Researcher: How does a small protein grip a mostly helical surface where greasy side chains lie among polar and charged ones? That is the problem posed by our target, a co-chaperone DjlA N-terminal domain-containing protein from Roseobacteraceae.

The target sequence is: MGLFSKLRKGGSASSDSLTKAVLMPSVMTMISDGSVDDSELMQLANLCTFSPIFAGQTPDTTMRQIKELIGELTTGDVQALVDRTKNELTMGMRETAVLFAMRIAMADGRIDEGERKALLIMGSQFEIPENKFMVMFDVTAMLQRAPERVS

The starting minibinder is: MTVKEFLKTPVGKEFLEALKNEDVEKVFKIYKENKKEMKKFYKLLTKETKTELKVFINLFFFFLDLDFEIAKKLIKIIKEIVEELQ

In silico complex, binder last:
Amino acid sequence: MGLFSKLRKGGSASSDSLTKAVLMPSVMTMISDGSVDDSELMQLANLCTFSPIFAGQTPDTTMRQIKELIGELTTGDVQALVDRTKNELTMGMRETAVLFAMRIAMADGRIDEGERKALLIMGSQFEIPENKFMVMFDVTAMLQRAPERVS
Amino acid sequence: MTVKEFLKTPVGKEFLEALKNEDVEKVFKIYKENKKEMKKFYKLLTKETKTELKVFINLFFFFLDLDFEIAKKLIKIIKEIVEELQ
Repeated sequence: MGLFSKLRKGGSASSDSLTKAVLMPSVMTMISDGSVDDSELMQLANLCTFSPIFAGQTPDTTMRQIKELIGELTTGDVQALVDRTKNELTMGMRETAVLFAMRIAMADGRIDEGERKALLIMGSQFEIPENKFMVMFDVTAMLQRAPERVS
Repeated sequence: MTVKEFLKTPVGKEFLEALKNEDVEKVFKIYKENKKEMKKFYKLLTKETKTELKVFINLFFFFLDLDFEIAKKLIKIIKEIVEELQ
């Protein structure tokens, strides 16, 4: 509880539209990986509870947002949805959104070339400079590093 | 025209073969060289595919339009969709 409980008490809740926009790159990443069953989507929703932007939002609410995004991506123009999502986010929130997607892509400690290129495209769509994207990617890879032996 | 009829055209045959081989680079090359035909295929595929699978088609073509190599897992999903309709 400790640290994360403090963040929830001290902050104001994000709007529904803001948290939903932050989820878009992660949802696109999960769909591209074929990860669309409810258990996989709930794992994403649970991970979001550890972020200040989702403070005061239950995993059930986040799950609803994920399913709404999937529906919008199914019936809508994907490029238009990506453009709207970008315009709903400050640059800092775009960085946060892409970092969530990076963490999802690296969840098992691995990332293939296609997944890496998909993340690069999402970063480019959100106008994140490539040099910053690479720092974000490297730090996320450090976070998701597999266990190593002491030599 | 149907998905089945498109897959009998020269472009459709090459695309189906590239999908069956899961040849990401060739799928991308065929798309880039045949955009008009492939955008027609996109419309056909969307009309004939079950609603719950349309999201994969939409993301597949979104990434193709951005000059992007597609993850093998998405290629496998598209292969299965297309093979069901051939």

Modeller: Every structure and outcome here comes from a structural model, so the effects are plausible predictions that remain unverified by experiment. The binder's fifth helix lays V55, F56, L59 and F62 across a patch that includes target M28, I31 and V78, while N58 hydrogen-bonds to the backbone of target L73 and T74. Binder F63, L66 and F68 meet the target helix bearing A118 and I121. Binder E69 and K73 form salt bridges with target K117 and D33, respectively.

Researcher: With that design as the template, what does E69M+A71I do?

Modeller: The modelled interaction gets weaker. Both substitutions lie in the loop after the fifth helix. M69 still touches target K117 but cannot keep the salt bridge. I71 reaches target G114, E115 and A118, where alanine only grazed G114. The added contact does not pay off, though either substitution could be responsible.

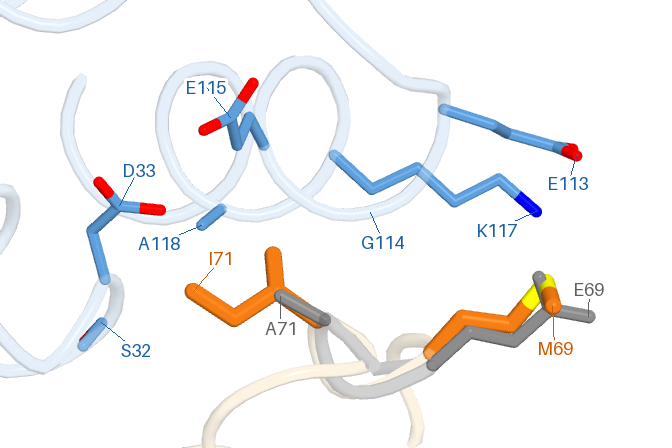
E69M+A71I near target G114, E115, K117 and A118, with old side chains gray, new ones orange and target residues blue. Only one of the repeated predictions is pictured each time, with dashes for its possible hydrogen bonds; the text goes by what most predictions agree on, which may be fewer bonds.

Researcher: What about F56M+L59N?

Modeller: Predicted binding is far weaker, and the model finds no reliable placement for the mutant. In the template, F56 rests on target I31 and V36, and L59 on target M28, I31 and V78. Losing a ring while putting a polar amide into that greasy patch probably undermines it, but the two effects cannot be separated.

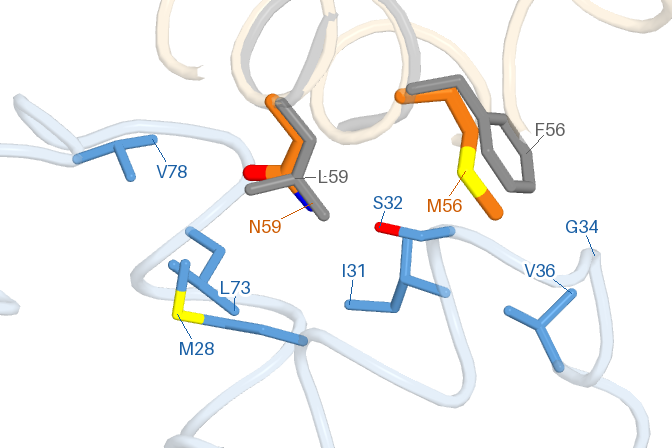
F56M+L59N laid onto the template's pose, near target M28, I31, V36 and V78.

Researcher: And F62A+I77V?

Modeller: This mutant is predicted to bind much worse, with no dependable docking. F62 covers target M28, V78, Q79 and V82, which a methyl group could hardly span. I77, in the sixth helix, only brushes target G34. Loss of the ring is the likelier cause, although it is not isolated.

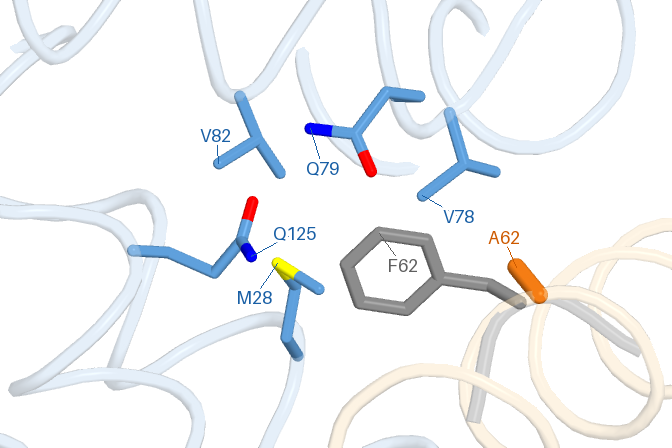
F62A laid onto the template's pose, near target M28, V78, Q79 and V82.

Researcher: How does F63I fare alone?

Modeller: The predicted effect is strongly negative, leaving the binder's position uncertain. F63 lies against target A118. Isoleucine is also hydrophobic, so greasiness seems insufficient here, and the flat shape or reach of the ring may matter.

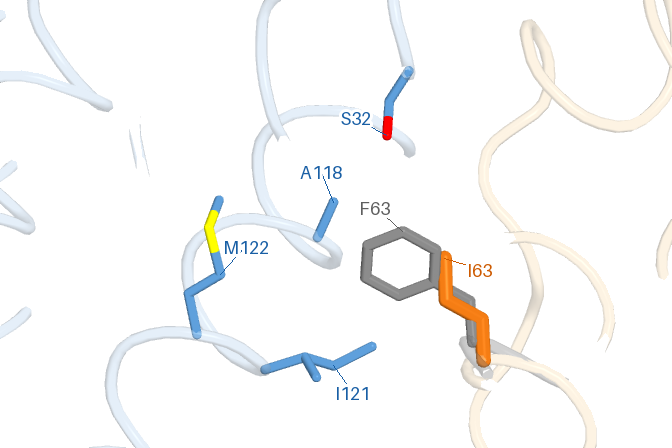
F63I near target S32, A118, I121 and M122.

Researcher: What happens with F68M+A71K?

Modeller: It is far inferior by the score and yields no trustworthy complex. Loop residue F68 leans on target K117 and I121, and A71 sits at the edge of target G114. Methionine gives up the ring, while lysine adds bulk and positive charge not far from target K117. Either could disturb the loop.

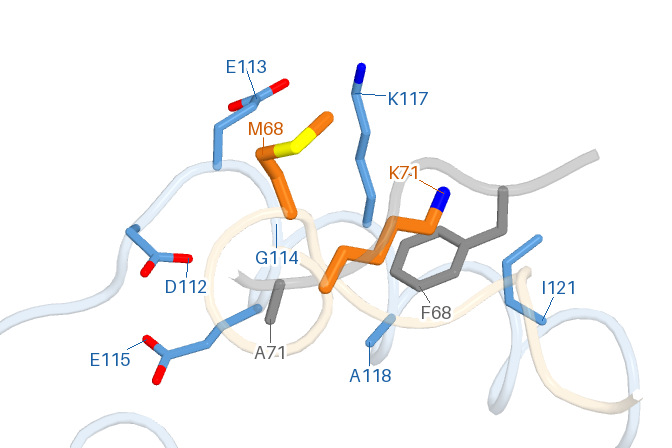
F68M+A71K laid onto the template's pose, near target G114, K117 and I121.

Researcher: What does L74V do?

Modeller: The modelled interaction gets much weaker. In the sixth helix, valine touches target S32 just as leucine does. Elsewhere, binder F56 gains target G34 and binder F62 loses target V82. Those shifts hardly explain so large a drop. Valine branches close to the backbone, which may suit this helix poorly.

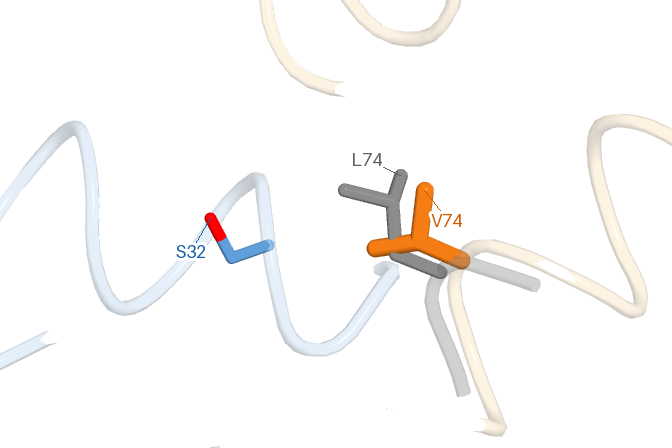
L74V beside target S32.

Researcher: And E69Q+I70V?

Modeller: Predicted binding is stronger, so this mutant becomes the template. Q69 stays against target K117 without the salt bridge, which is therefore dispensable in this combination. Binder I70 has no consistent partner, whereas V70 meets target K117, A118 and I121. Binder F56 and K73 also gain contacts, while V55, L59 and F62 lose some. The loop may settle differently, but neither substitution can take sole credit.

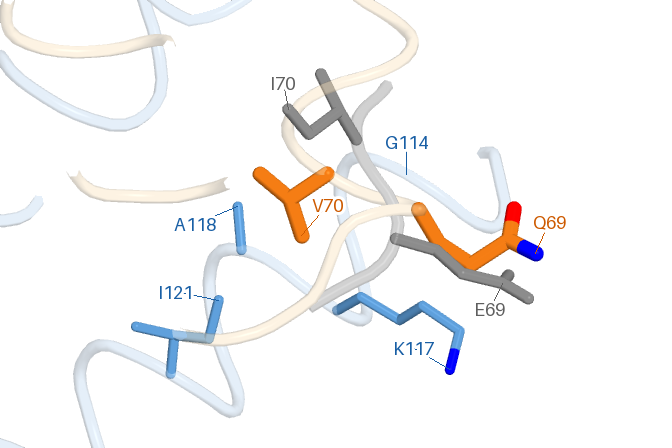
E69Q+I70V near target G114, K117, A118 and I121.

Researcher: What comes of F62W on that template?

Modeller: The predicted effect is positive, and W62 is carried forward. Tryptophan keeps phenylalanine's contacts with target M28, V78 and Q79 and extends to target V82, I121, M122 and Q125. It also hydrogen-bonds to Q79. The larger ring system appears to bridge neighbouring target helices while satisfying a polar group. Binder V55 and L59 regain target I31 and M28, respectively.

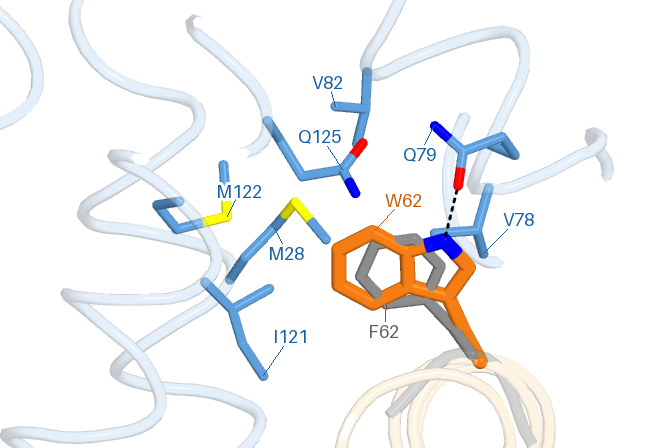
F62W among target M28, V78, Q79, V82, I121, M122 and Q125.

Researcher: How about F68K?

Modeller: Predicted binding is essentially unchanged, and the template stays. By this stage F68 has no persistent contact with the target, and lysine makes none either. That probably explains why such different chemistry is tolerated in this version of the loop.

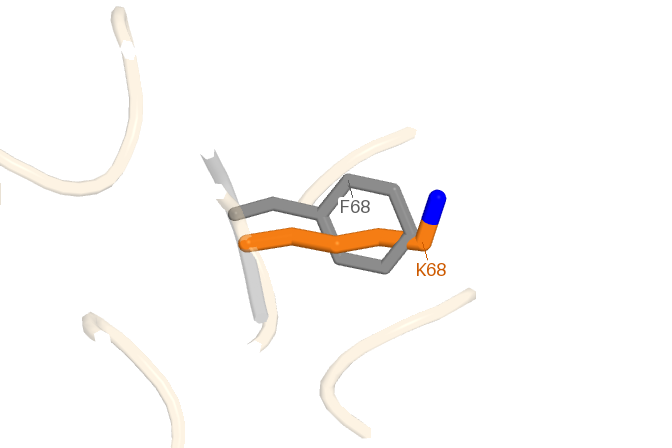
F68K, with no target residue close enough to be drawn.

Researcher: What does F63R do?

Modeller: This mutant is predicted to bind far worse. F63 now lies against target S32 and I121, whereas arginine touches A118 and I121. Binder L59 loses target M28, and binder L66 loses target I121. Arginine has the reach, but its charged tip is probably costly in these largely nonpolar surroundings.

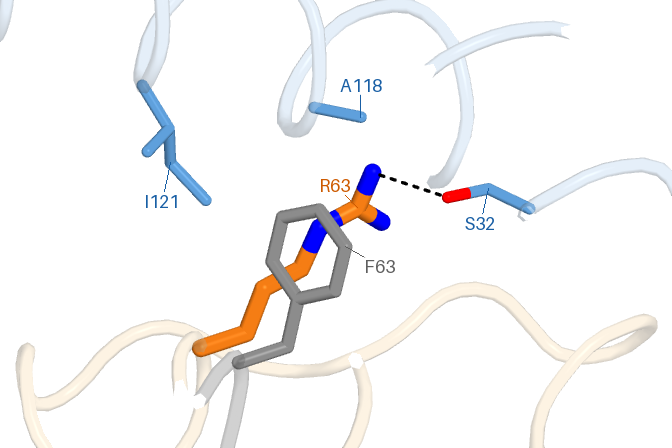
F63R near target S32, A118 and I121.

Researcher: And F63P?

Modeller: The modelled interaction gets far weaker, and no convincing arrangement emerges. Proline removes the ring that meets target S32 and I121. It also lacks the backbone hydrogen that a helix needs for bonding, so it may distort the binder's main contact helix.

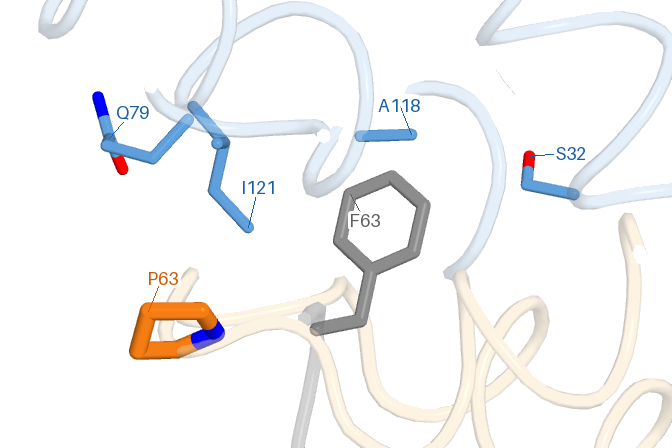
F63P laid onto the template's pose, near target S32, A118 and I121.

Researcher: What about L74A?

Modeller: Predicted binding is weaker. Alanine scarcely reaches target S32, where leucine sits firmly, and several other contacts shift. The drop is milder than with valine, though the templates differ. Size alone therefore seems an incomplete explanation, and leucine may supply both reach and a good helical fit.

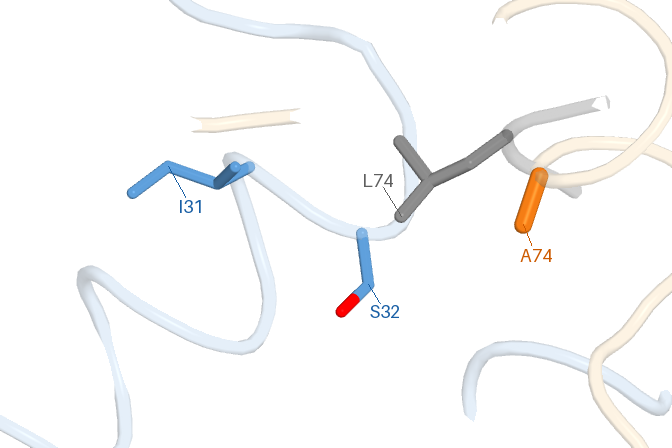
L74A near target I31 and S32.

Researcher: How does L59V fare?

Modeller: It is superior by the score and becomes the template. Valine keeps target M28 and I31 but gives up V78. Binder F63 gains target A118 and F68 regains target I121, while K54, L66 and V70 each lose a contact. A smaller side chain may let the helix seat better alongside W62, but the contacts do not settle the reason.

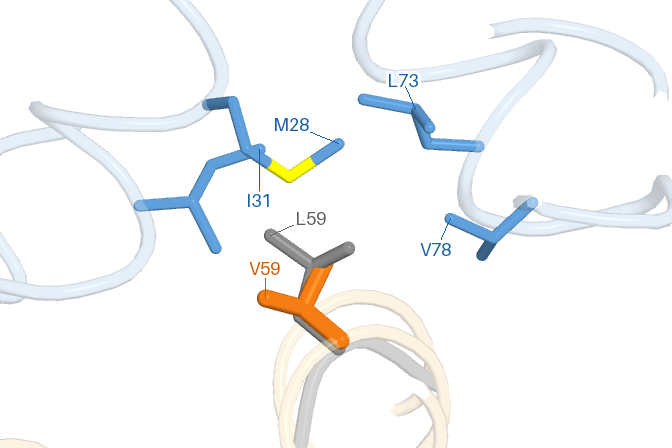
L59V near target M28, I31, L73 and V78.

Researcher: What is the effect of F63W?

Modeller: The predicted effect is about neutral, so F63 stays. Tryptophan keeps the contacts with target S32, A118 and I121 and adds a hydrogen bond to S32. However, binder W62 and F68 both lose target I121, which may offset that gain. Another large aromatic ring seems acceptable here.

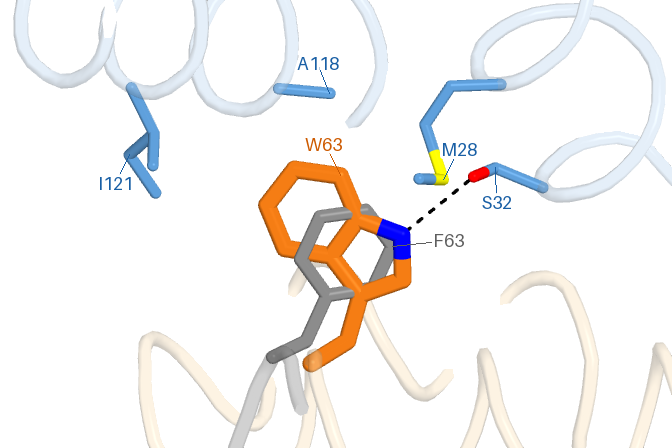
F63W near target M28, S32, A118 and I121.

Researcher: And F56A?

Modeller: The mutant is predicted to bind worse. F56 covers target I31, G34 and V36, while alanine holds no lasting contact. With only one substitution involved, this suggests that the ring contributes by covering the place where the target's helix runs into a loop.

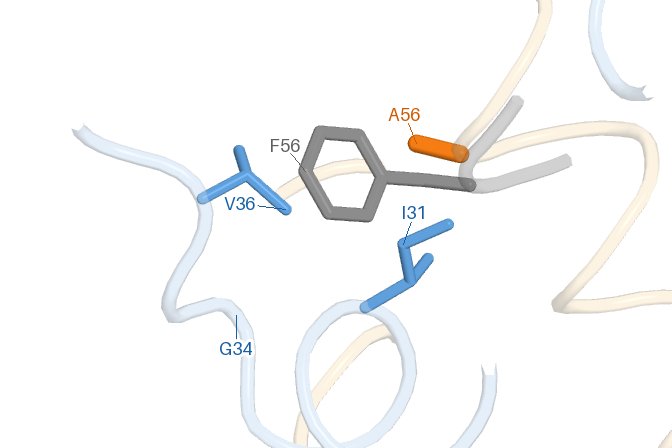
F56A near target I31, G34 and V36.

Researcher: What does V59I+F63H do?

Modeller: The modelled interaction gets weaker. I59 keeps target I31 and trades M28 for V78. H63 only skims target S32, losing phenylalanine's contacts with A118 and I121, and binder V55 loses target I70. A smaller, more polar ring at position 63 is a plausible cause, but isoleucine may share the blame.

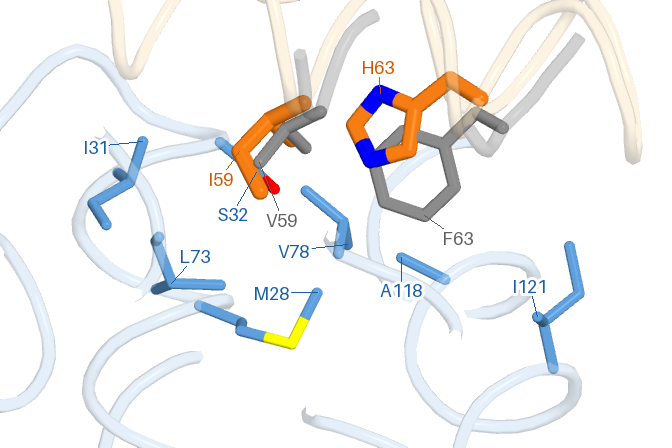
V59I+F63H near target M28, I31, S32, V78, A118 and I121.

Researcher: Which design comes out best overall?

Modeller: The one carrying L59V+F62W+E69Q+I70V. It is predicted to bind far better than the starting design, and its interface is modelled with confidence.

Its sequence is: MTVKEFLKTPVGKEFLEALKNEDVEKVFKIYKENKKEMKKFYKLLTKETKTELKVFINVFFWFLDLDFQVAKKLIKIIKEIVEELQ

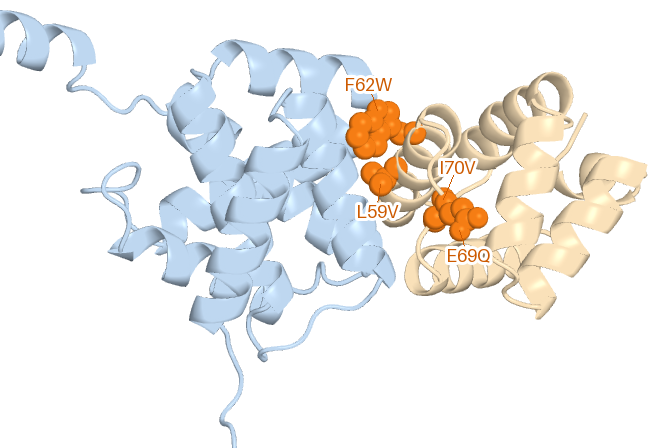
The whole final complex, with the target pale blue, the binder pale orange and side chains that differ from the start as orange spheres.

Researcher: So what does this target want from a binder?

Modeller: The predictions favor a helix with tryptophan at binder position 62, spanning the target from M28 and V78 to I121 and M122 and hydrogen-bonding to Q79. Beside it, position 63 needs a large aromatic, phenylalanine or tryptophan, against target S32, A118 and I121. A compact valine at 59 suits target M28 and I31, phenylalanine at 56 covers target I31 and V36, and leucine at 74 suits target S32.

The best design also keeps V55 against target I31, I70, L73 and T74, N58 bonded to the target backbone, and K73 paired with target D33 and D112, though no mutant probes these positions. In the binder's loop, Q69 and V70 are favored as a pair, with Q69 hydrogen-bonding to target K117, and position 68 can be tolerant.

The predictions argue against isoleucine, arginine or proline at 63, alanine at 56, and valine or alanine at 74. Less certainly, since they appear only in pairs, they disfavor asparagine at 59, alanine at 62, histidine at 63 and bulky residues at 71.